# Fitting a nanobody to a Fusobacterium transcriptional regulator

How does a binder grip a surface made largely of charged and polar groups? This site on a transcriptional regulator from Fusobacterium spreads them across strands, loops and a helical face, and each one that a binder buries needs a partner to replace the water it loses. All structures and outcomes here are computed predictions, plausible but untested by experiment.

Target sequence: MGFLSKKKEKNRDTTYCEVLRCNTRYDLEESLSKRIREGRVIKDLKLTTQEQSLVLLILYDHEAESKK

Starting nanobody: DVQLVESGGGLVQAGGSLRVSCAASGRTSGLFLMGWFRQAPGKEREFVAAIIVNNGRTYYADSVKGRFTISRDSAKNTVYLQMNSLKPEDTAVYYCAAARVISNPNKLEESDFSYWGQGTQVTVSS

Predicted starting complex, target first:
């Protein structure tokens, strides 16, 4: 049986921004879509390539998230 | 959609060496990071080592640096952990783990990994 347990919430502070690293556009799109479905409000996005990987900086609109 | 199967665990004397393997199957294209965690009896699961699939960059827990080496065979979608100078404290179940998306590869935790194997037992006798 694999490890399936509740993860602690505080391994990363994503209140204002996140950086995502992955190898495919599909996985990047899936990760971003999940955040939007979970209610994150995006202020800006920056996409680049580093060392053969996709790197996405997500800037969140914390004030907009706080009002709703 | 990704299955991870560990192999190569066993019993070894302190000071000895052992190599464990992890074969990935299923939708393996797009995996970004593969690695190892371990859990000793009565302890929380802890990070051991990881390797970035595309560029081969490696990361190690301080407790294993200089003794353990992670490597990858891209043709077989297989990751290896070579464990040298083994100590009784290395006794644990070793779990293979994989992720498609990572935020900070220099600070890896259990929650960063989406896919897990069943584990392989490594026992180091004194």
């Amino acid at each position: 049986m694999g490890f399936l347990s509740k993860k602690k919430e505080k391994n990363r502070d994503t209140t204002y921004c996140e950086v995502l690293r992955c190898n495919t556009r599909y996985d990047l799109e899936e990760s971003l879509s999940k955040r939007i479905r979970e209610g994150r409000v995006i202020k800006d996005l920056k996409l680049t390539t580093q060392e053969q990987s996709l790197v996405l900086l997500i800037l969140y609109d914390h004030e907009a998230e706080s009002k709703k | 959609d990704v299955q991870l199967v560990e192999s190569g665990g066993g019993l070894v004397q302190a000071g000895g060496s052992l190599r464990v393997s992890c074969a990935a199957s299923g939708r393996t294209s797009g995996l970004f990071l593969m690695g190892w965690f371990r859990q000793a009896p009565g302890k929380e699961r802890e990070f051991v080592a990881a390797i970035i699939v595309n560029n081969g960059r490696t990361y190690y827990a301080d407790s294993v640096k200089g003794r353990f080496t992670i490597s990858r065979d891209s043709a077989k979608n297989t990751v290896y952990l070579q464990m040298n100078s083994l100590k009784p404290e290395d006794t644990a179940v070793y779990y293979c783990a994989a992720a498609r998306v990572i935020s900070n590869p220099n600070k890896l935790e259990e929650s960063d990994f989406s896919y897990w194997g069943q584990g392989t037992q490594v026992t180091v006798s004194s």

Residues are numbered sequentially along each chain, without an antibody numbering scheme. Each candidate changes the running best, initially the starting nanobody, within its binding loops CDR1, CDR2 and CDR3.

## Ile102Val

Ile102 in CDR3 forms a backbone-to-backbone hydrogen bond with target Arg21. What happens when its side chain is shortened to valine?

Prediction: The candidate is a comparable predicted binder, and the change is not kept. The hydrogen bond persists, probably because it needs only main-chain atoms.

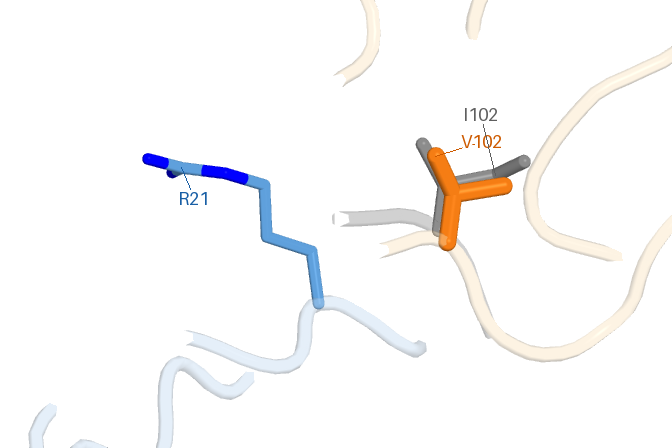
Ile102Val beside target Arg21, with the old side chain gray, the new one orange and the target blue. Dashes in these pictures mark polar contacts in a single prediction; the description keeps to bonds found in a majority of the models.

## Arg27Leu/Ser111Asn

Arg27 in CDR1 grazes target Tyr26, while Ser111 in CDR3 has no lasting partner. How do leucine and asparagine fare in their places?

Prediction: Predicted binding is about the same, so the running best stands. Neither new residue holds a target contact, suggesting that these positions contribute little in this design.

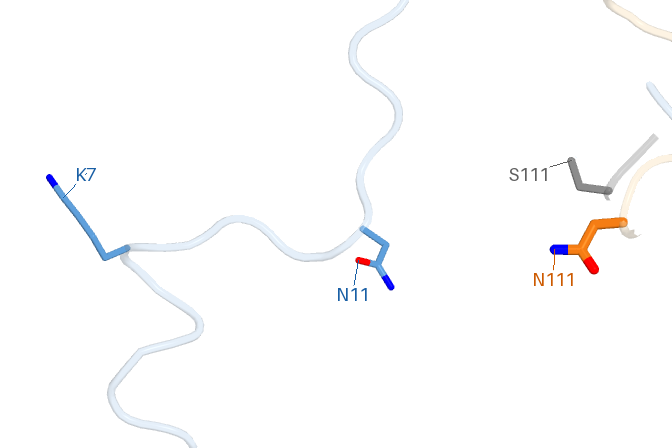
Ser111Asn with target Lys7 and Asn11.

## Arg100Pro

Arg100 in CDR3 lies against Asp27, on a target helix, and forms a salt bridge with it. What does an uncharged, rigid proline do here?

Prediction: The result is a similar predicted binder and is set aside. Proline still touches Asp27 without the salt bridge. Binder Asn55 gains a hydrogen bond to target Glu51 and binder Ser103 meets target Glu18, while binder Pro105 leaves target Arg21. The gains and losses may cancel.

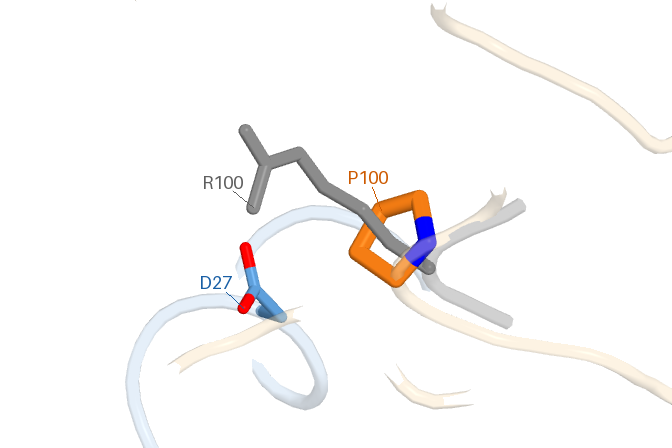
Arg100Pro next to target Asp27.

## Asn54Phe

Asn54 in CDR2 rests against target Asn23 and hydrogen-bonds to both that residue and the backbone of target Gln52. What follows from replacing its amide with an aromatic ring?

Prediction: This is a poorer predicted binder, and asparagine stays. No reliable binding pose emerges. Phenylalanine is bulkier and cannot supply the amide's hydrogen bonds, either of which could explain the decline.

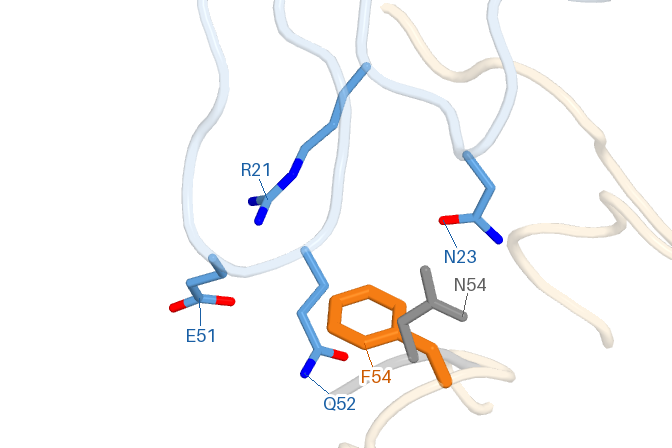
Asn54Phe among target Arg21, Asn23, Glu51 and Gln52.

## Arg100Tyr

Binder Arg100 still touches target Asp27 and pairs with its charge. How does tyrosine compare?

Prediction: Tyrosine gives a better predicted binder, which becomes the running best. It lies against Asp27, while binder Arg27 takes over the salt bridge and settles onto target Tyr26. Binder Asn55 also hydrogen-bonds to target Glu51. Since proline gains that bond too, the likelier advantage is the combination of a broad ring at 100 and a newly engaged Arg27.

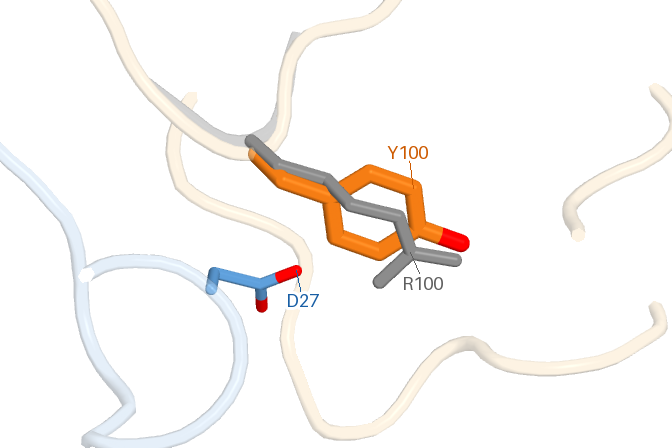
Arg100Tyr beside target Asp27.

## Arg27His/Asn55His

Binder Arg27 now engages target Tyr26 and Asp27, and Asn55 in CDR2 hydrogen-bonds to target Glu51. What if both become histidine?

Prediction: The pair makes a far poorer predicted binder, with no dependable pose, and is dropped. Histidine is shorter than arginine and mostly neutral, so it plausibly loses the salt bridge, but the two changes cannot be judged separately.

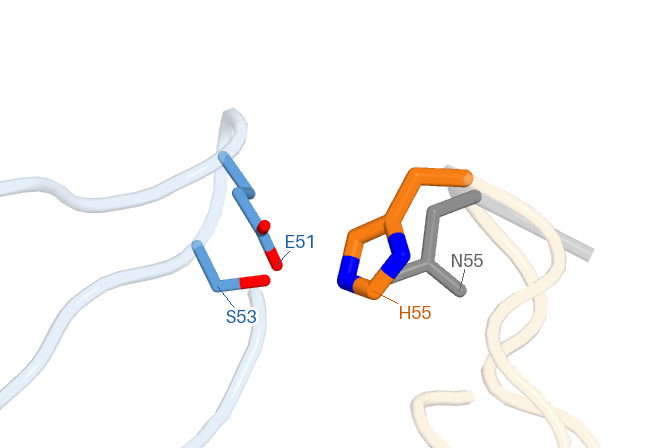
Asn55His with target Glu51 and Ser53.

## Asn55Ser/Ile102Arg

Binder Asn55 bonds to target Glu51, and binder Ile102 pairs its backbone with that of target Arg21. What comes of a small serine at 55 and a charged arginine at 102?

Prediction: A better predicted binder results, and both changes carry forward. Ser55 only brushes Glu51, Arg102 keeps the backbone bond, and binder Pro105 loses its contact with Arg21. These contacts do not explain the gain.

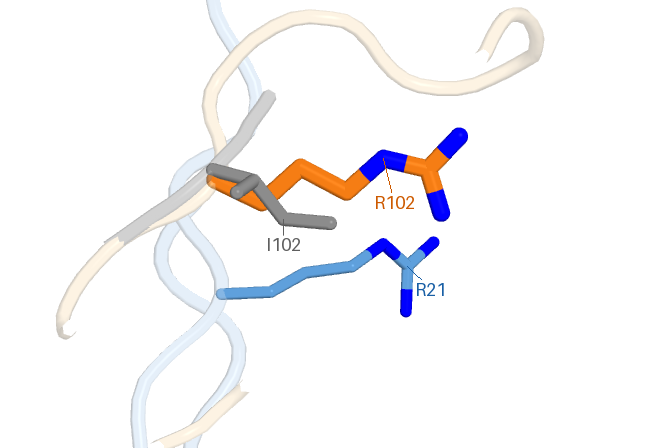
Ile102Arg alongside target Arg21.

## Phe32Tyr/Arg102Leu

Phe32 in CDR1 sits against target Arg21, Cys22, Asn23 and Ser53, while binder Arg102 holds the backbone bond to Arg21. What is the effect of adding a hydroxyl to the ring and putting leucine at 102?

Prediction: The candidate is a better predicted binder and takes over as the running best. Tyr32 keeps the ring's contacts except Asn23, Leu102 preserves the backbone bond, and binder Ser103 gains a hydrogen bond to target Glu18. That bond may help, though neither change can take sole credit.

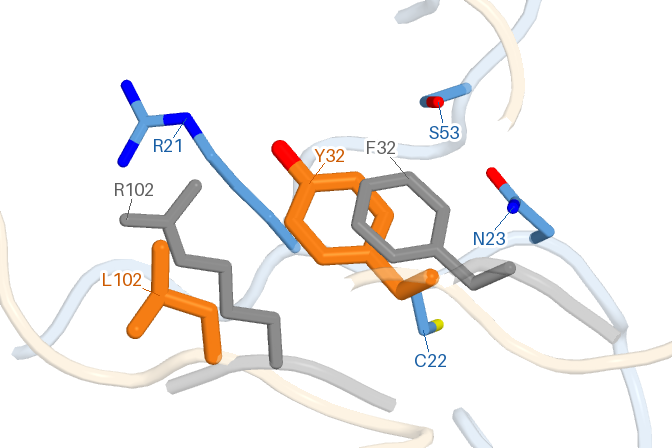
Phe32Tyr/Arg102Leu with target Arg21, Cys22, Asn23 and Ser53.

## Tyr32Phe/Ser103Pro

Binder Tyr32 touches target Arg21, Cys22 and Ser53, and Ser103 in CDR3 contacts and hydrogen-bonds to target Glu18. How does restoring phenylalanine work alongside proline at 103?

Prediction: Together they yield a poorer predicted binder, and neither is kept. Phe32 regains target Asn23. Pro103 lies against target Arg12 and Leu20, its backbone bonding to Arg12, and binder Glu44 forms a salt bridge with target Lys8. Losing the Glu18 bond or tyrosine's hydroxyl may outweigh these additions.

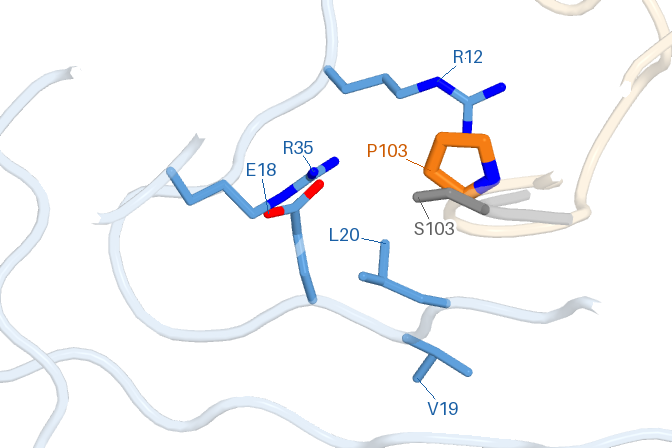
Ser103Pro amid target Arg12, Glu18, Val19, Leu20 and Arg35.

## Asn54Val

Binder Asn54 hydrogen-bonds to target Asn23 and the backbone of Gln52, a target residue it also leans on. What happens with valine, similar in size but nonpolar?

Prediction: Valine makes a much poorer predicted binder, without a trustworthy pose, and is discarded. Because a compact side chain suffers as well as phenylalanine, lost hydrogen bonding is a likelier cause than bulk alone.

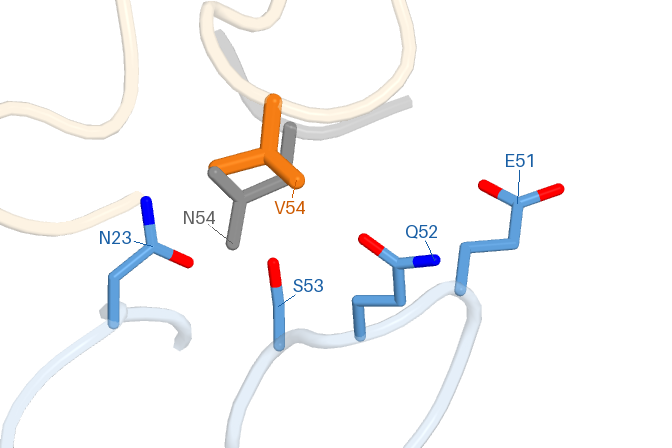
Asn54Val laid onto the running best's pose, with target Asn23, Glu51, Gln52 and Ser53.

## Arg27His/Asp112Ser

Binder Arg27 rests on target Tyr26 and pairs with target Asp27. Asp112 in CDR3, initially paired with target Arg12, now has no stable contact. What do histidine at 27 and serine at 112 bring?

Prediction: This candidate is a poorer predicted binder, so the running best remains. Neither new residue holds the target, and binder Ser103 no longer nestles against target Glu18. Losing Arg27's interactions is the likeliest cause, although that change is not isolated.

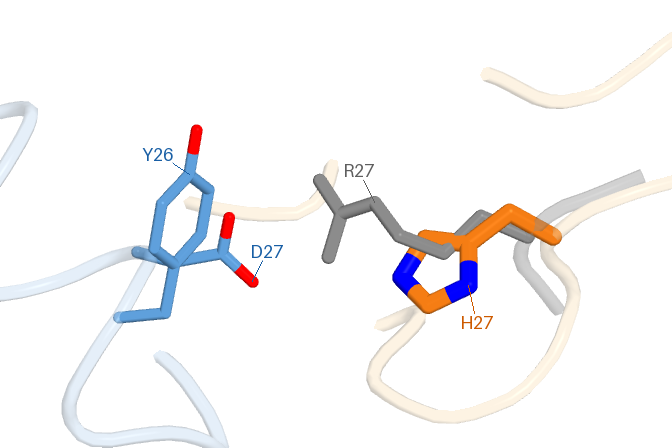
Arg27His with target Tyr26 and Asp27.

## Tyr32Ile

Binder Tyr32 covers target Arg21, Cys22 and Ser53. How does a branched aliphatic side chain compare with its ring?

Prediction: Isoleucine gives a poorer predicted binder and is not adopted. It touches target Arg21, Cys22 and Asn23 in a shifted pose. Binder Leu102 gains contact with Arg21, but binder Arg57 loses its salt bridge to target Glu51, Val101 its contact with target Asp27, and Ser103 its bond to target Glu18. Tyrosine may help position the other loops.

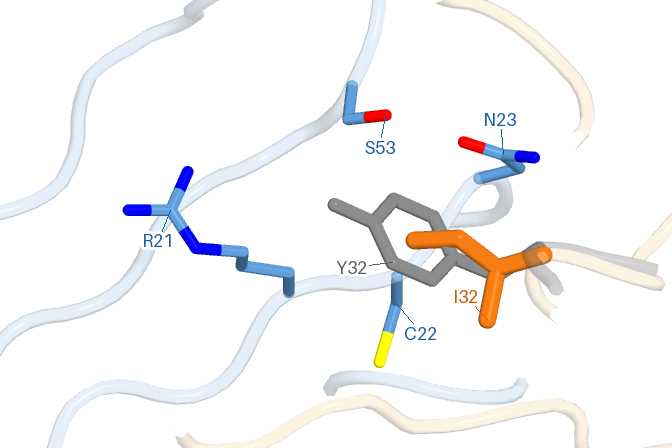
Tyr32Ile beside target Arg21, Cys22, Asn23 and Ser53.

## Tyr100Val

Binder Tyr100 lies against target Asp27. What if the smaller valine takes its place?

Prediction: The result is a far poorer predicted binder, and tyrosine stays. Valine still touches Asp27, and binder Pro105 regains target Arg21. However, binder Arg27 comes off target Tyr26, binder Val101 leaves Asp27, and binder Ser103 loses its bond to target Glu18. Tyrosine's value seems to lie in supporting these surrounding contacts.

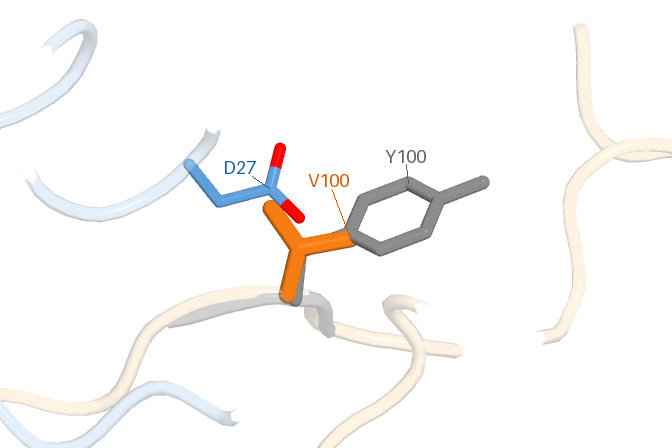
Tyr100Val next to target Asp27.

## Tyr32Trp/Asn104Trp

Binder Tyr32 meets target Arg21, Cys22 and Ser53, whereas Asn104 in CDR3 just skims target Val19. How does the interface respond to tryptophan at both positions?

Prediction: The nanobody becomes a poorer predicted binder, and both changes are dropped. Trp32 adds contact and a hydrogen bond with target Asn23, Trp104 lies on Val19 and pairs with its backbone, and binder Ser111's backbone bonds to target Lys34. Yet the pose shifts: binder Leu31 and Asn54 lose their bonds to Asn23, and binder Arg27 leaves target Tyr26. The added bulk apparently displaces more useful contacts than it creates.

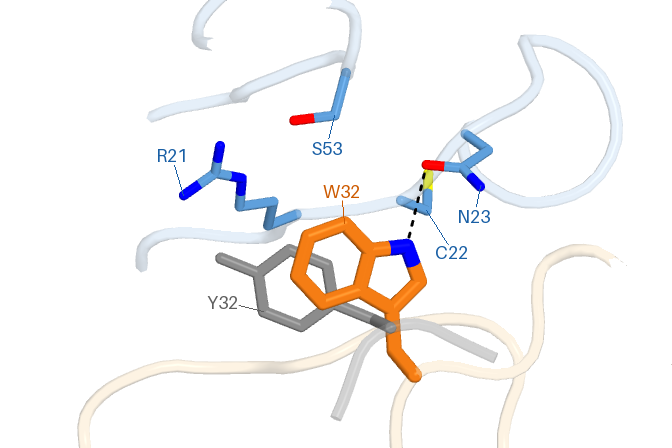
Tyr32Trp among target Arg21, Cys22, Asn23 and Ser53.

## Asn54Ser/Tyr100Gly

Binder Asn54 links target Asn23 and Gln52, and binder Tyr100 rests on target Asp27. What happens when they shrink to serine and glycine?

Prediction: This is a much poorer predicted binder and is not retained. The pose moves, leaving Ser54 faintly touching target Ser53 and Gly100 grazing target Arg21, Cys22, Asn23 and Asp27. Binder Ser55 and Ser103 lose their close fit to target Glu51 and Glu18, respectively. Single changes at 54 and 100 suggest that both could contribute.

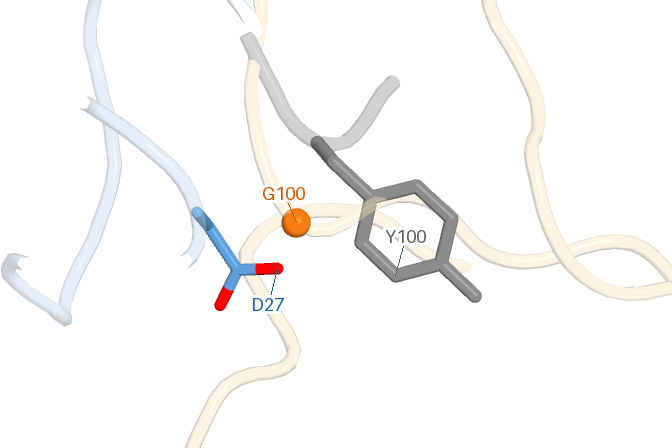
Tyr100Gly with target Asp27.

## Ser103Asn/Ser111Asp

Binder Ser103 touches and hydrogen-bonds to target Glu18, while binder Ser111 lacks a regular partner. What do asparagine and aspartate do there?

Prediction: They give an essentially equivalent predicted binder, so the serines remain. Asn103 keeps the Glu18 bond and touches target Leu20, Asp111 scarcely reaches target Glu9, and binder Val101 loses target Ser31. Either hydrogen-bond donor appears adequate at 103.

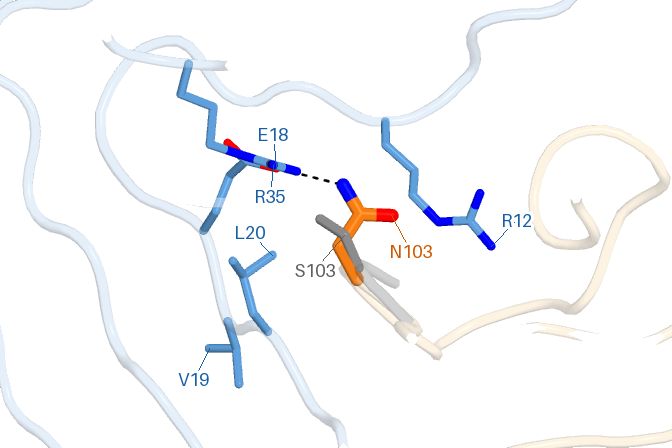
Ser103Asn with target Arg12, Glu18, Val19, Leu20 and Arg35.

## Leu31Phe/Val101Ile

Leu31 in CDR1 bonds through its backbone to target Asn23, and Val101 in CDR3 sits among target Leu20, Cys22, Asp27 and Ser31. What follows from enlarging both?

Prediction: A poorer predicted binder emerges, leaving the running best in place. Phe31 keeps the backbone bond, but Ile101 retains only Leu20 and Cys22, and binder Ser103 loses its snug contact with target Glu18. Isoleucine may be too large, though phenylalanine could share the blame.

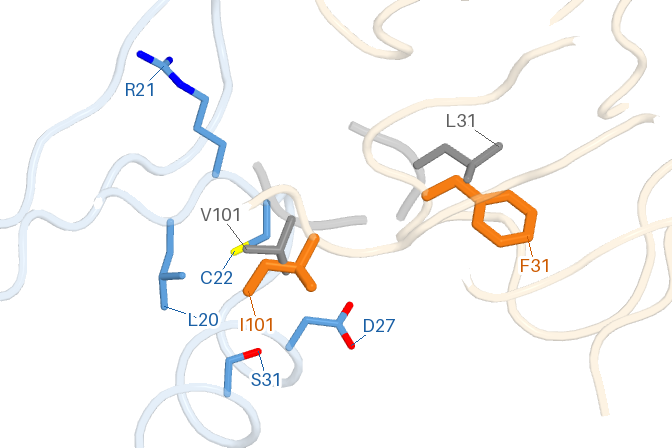
Leu31Phe/Val101Ile with target Leu20, Arg21, Cys22, Asp27 and Ser31.

## Arg27Ile/Asn54Leu

Binder Arg27 holds target Tyr26 and Asp27, while binder Asn54 bonds to target Asn23 and Gln52. How do two hydrocarbon side chains fare instead?

Prediction: The candidate is a far poorer predicted binder, cannot be placed reliably, and is rejected. These side chains form neither salt bridges nor hydrogen bonds, which probably leaves polar target groups without partners.

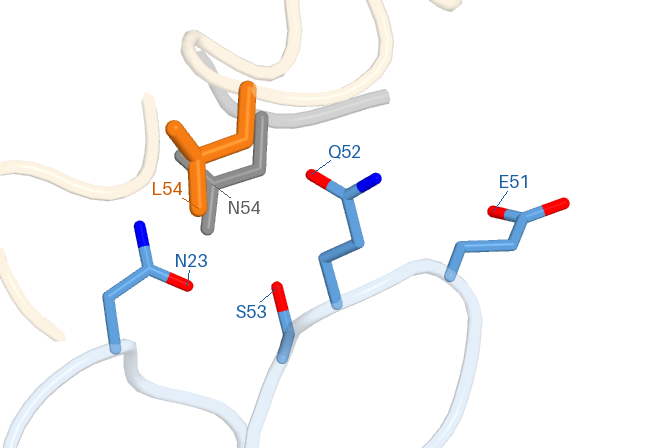
Asn54Leu laid onto the running best's pose, with target Asn23, Glu51, Gln52 and Ser53.

## Phe32Tyr/Asn55Ser/Arg100Tyr/Ile102Leu

The overall best design carries these four changes. It is a far better predicted binder than the starting nanobody, and its interface is modelled with moderate confidence.

Final sequence: DVQLVESGGGLVQAGGSLRVSCAASGRTSGLYLMGWFRQAPGKEREFVAAIIVNSGRTYYADSVKGRFTISRDSAKNTVYLQMNSLKPEDTAVYYCAAAYVLSNPNKLEESDFSYWGQGTQVTVSS

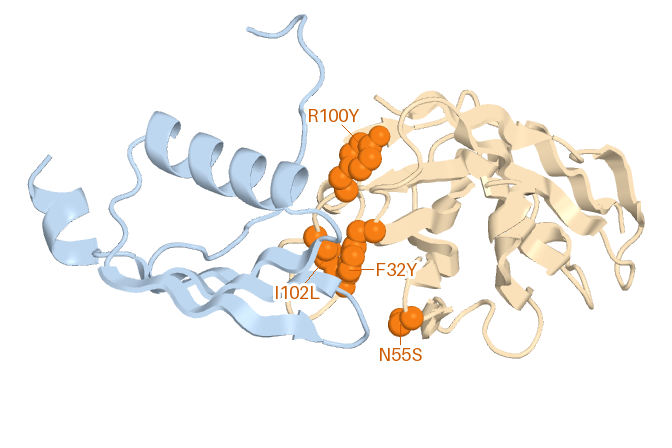
The final complex, with the target pale blue, the binder pale orange and side chains that differ from the start as orange spheres.

What does this target want from a binder? The predictions favor asparagine at binder position 54, linking target Asn23 to the Gln52 backbone, and tyrosine at 100 against target Asp27. They also favor arginine at 27 for target Tyr26 and Asp27, tyrosine at 32 over target Arg21, Cys22 and Ser53, compact valine at 101, and a hydrogen-bond donor at 103 for target Glu18. The evidence for 27, 101 and 103 comes from paired changes.

Position 102 bonds to target Arg21 through its backbone and accepts varied side chains. Binder Leu31's backbone holds target Asn23, while binder Ser55 and Arg57 meet target Glu51.

The predictions weigh against nonpolar residues at 54, shrinking Tyr100, replacing Tyr32 with isoleucine, and adding bulk that gains contacts at the expense of the existing polar network.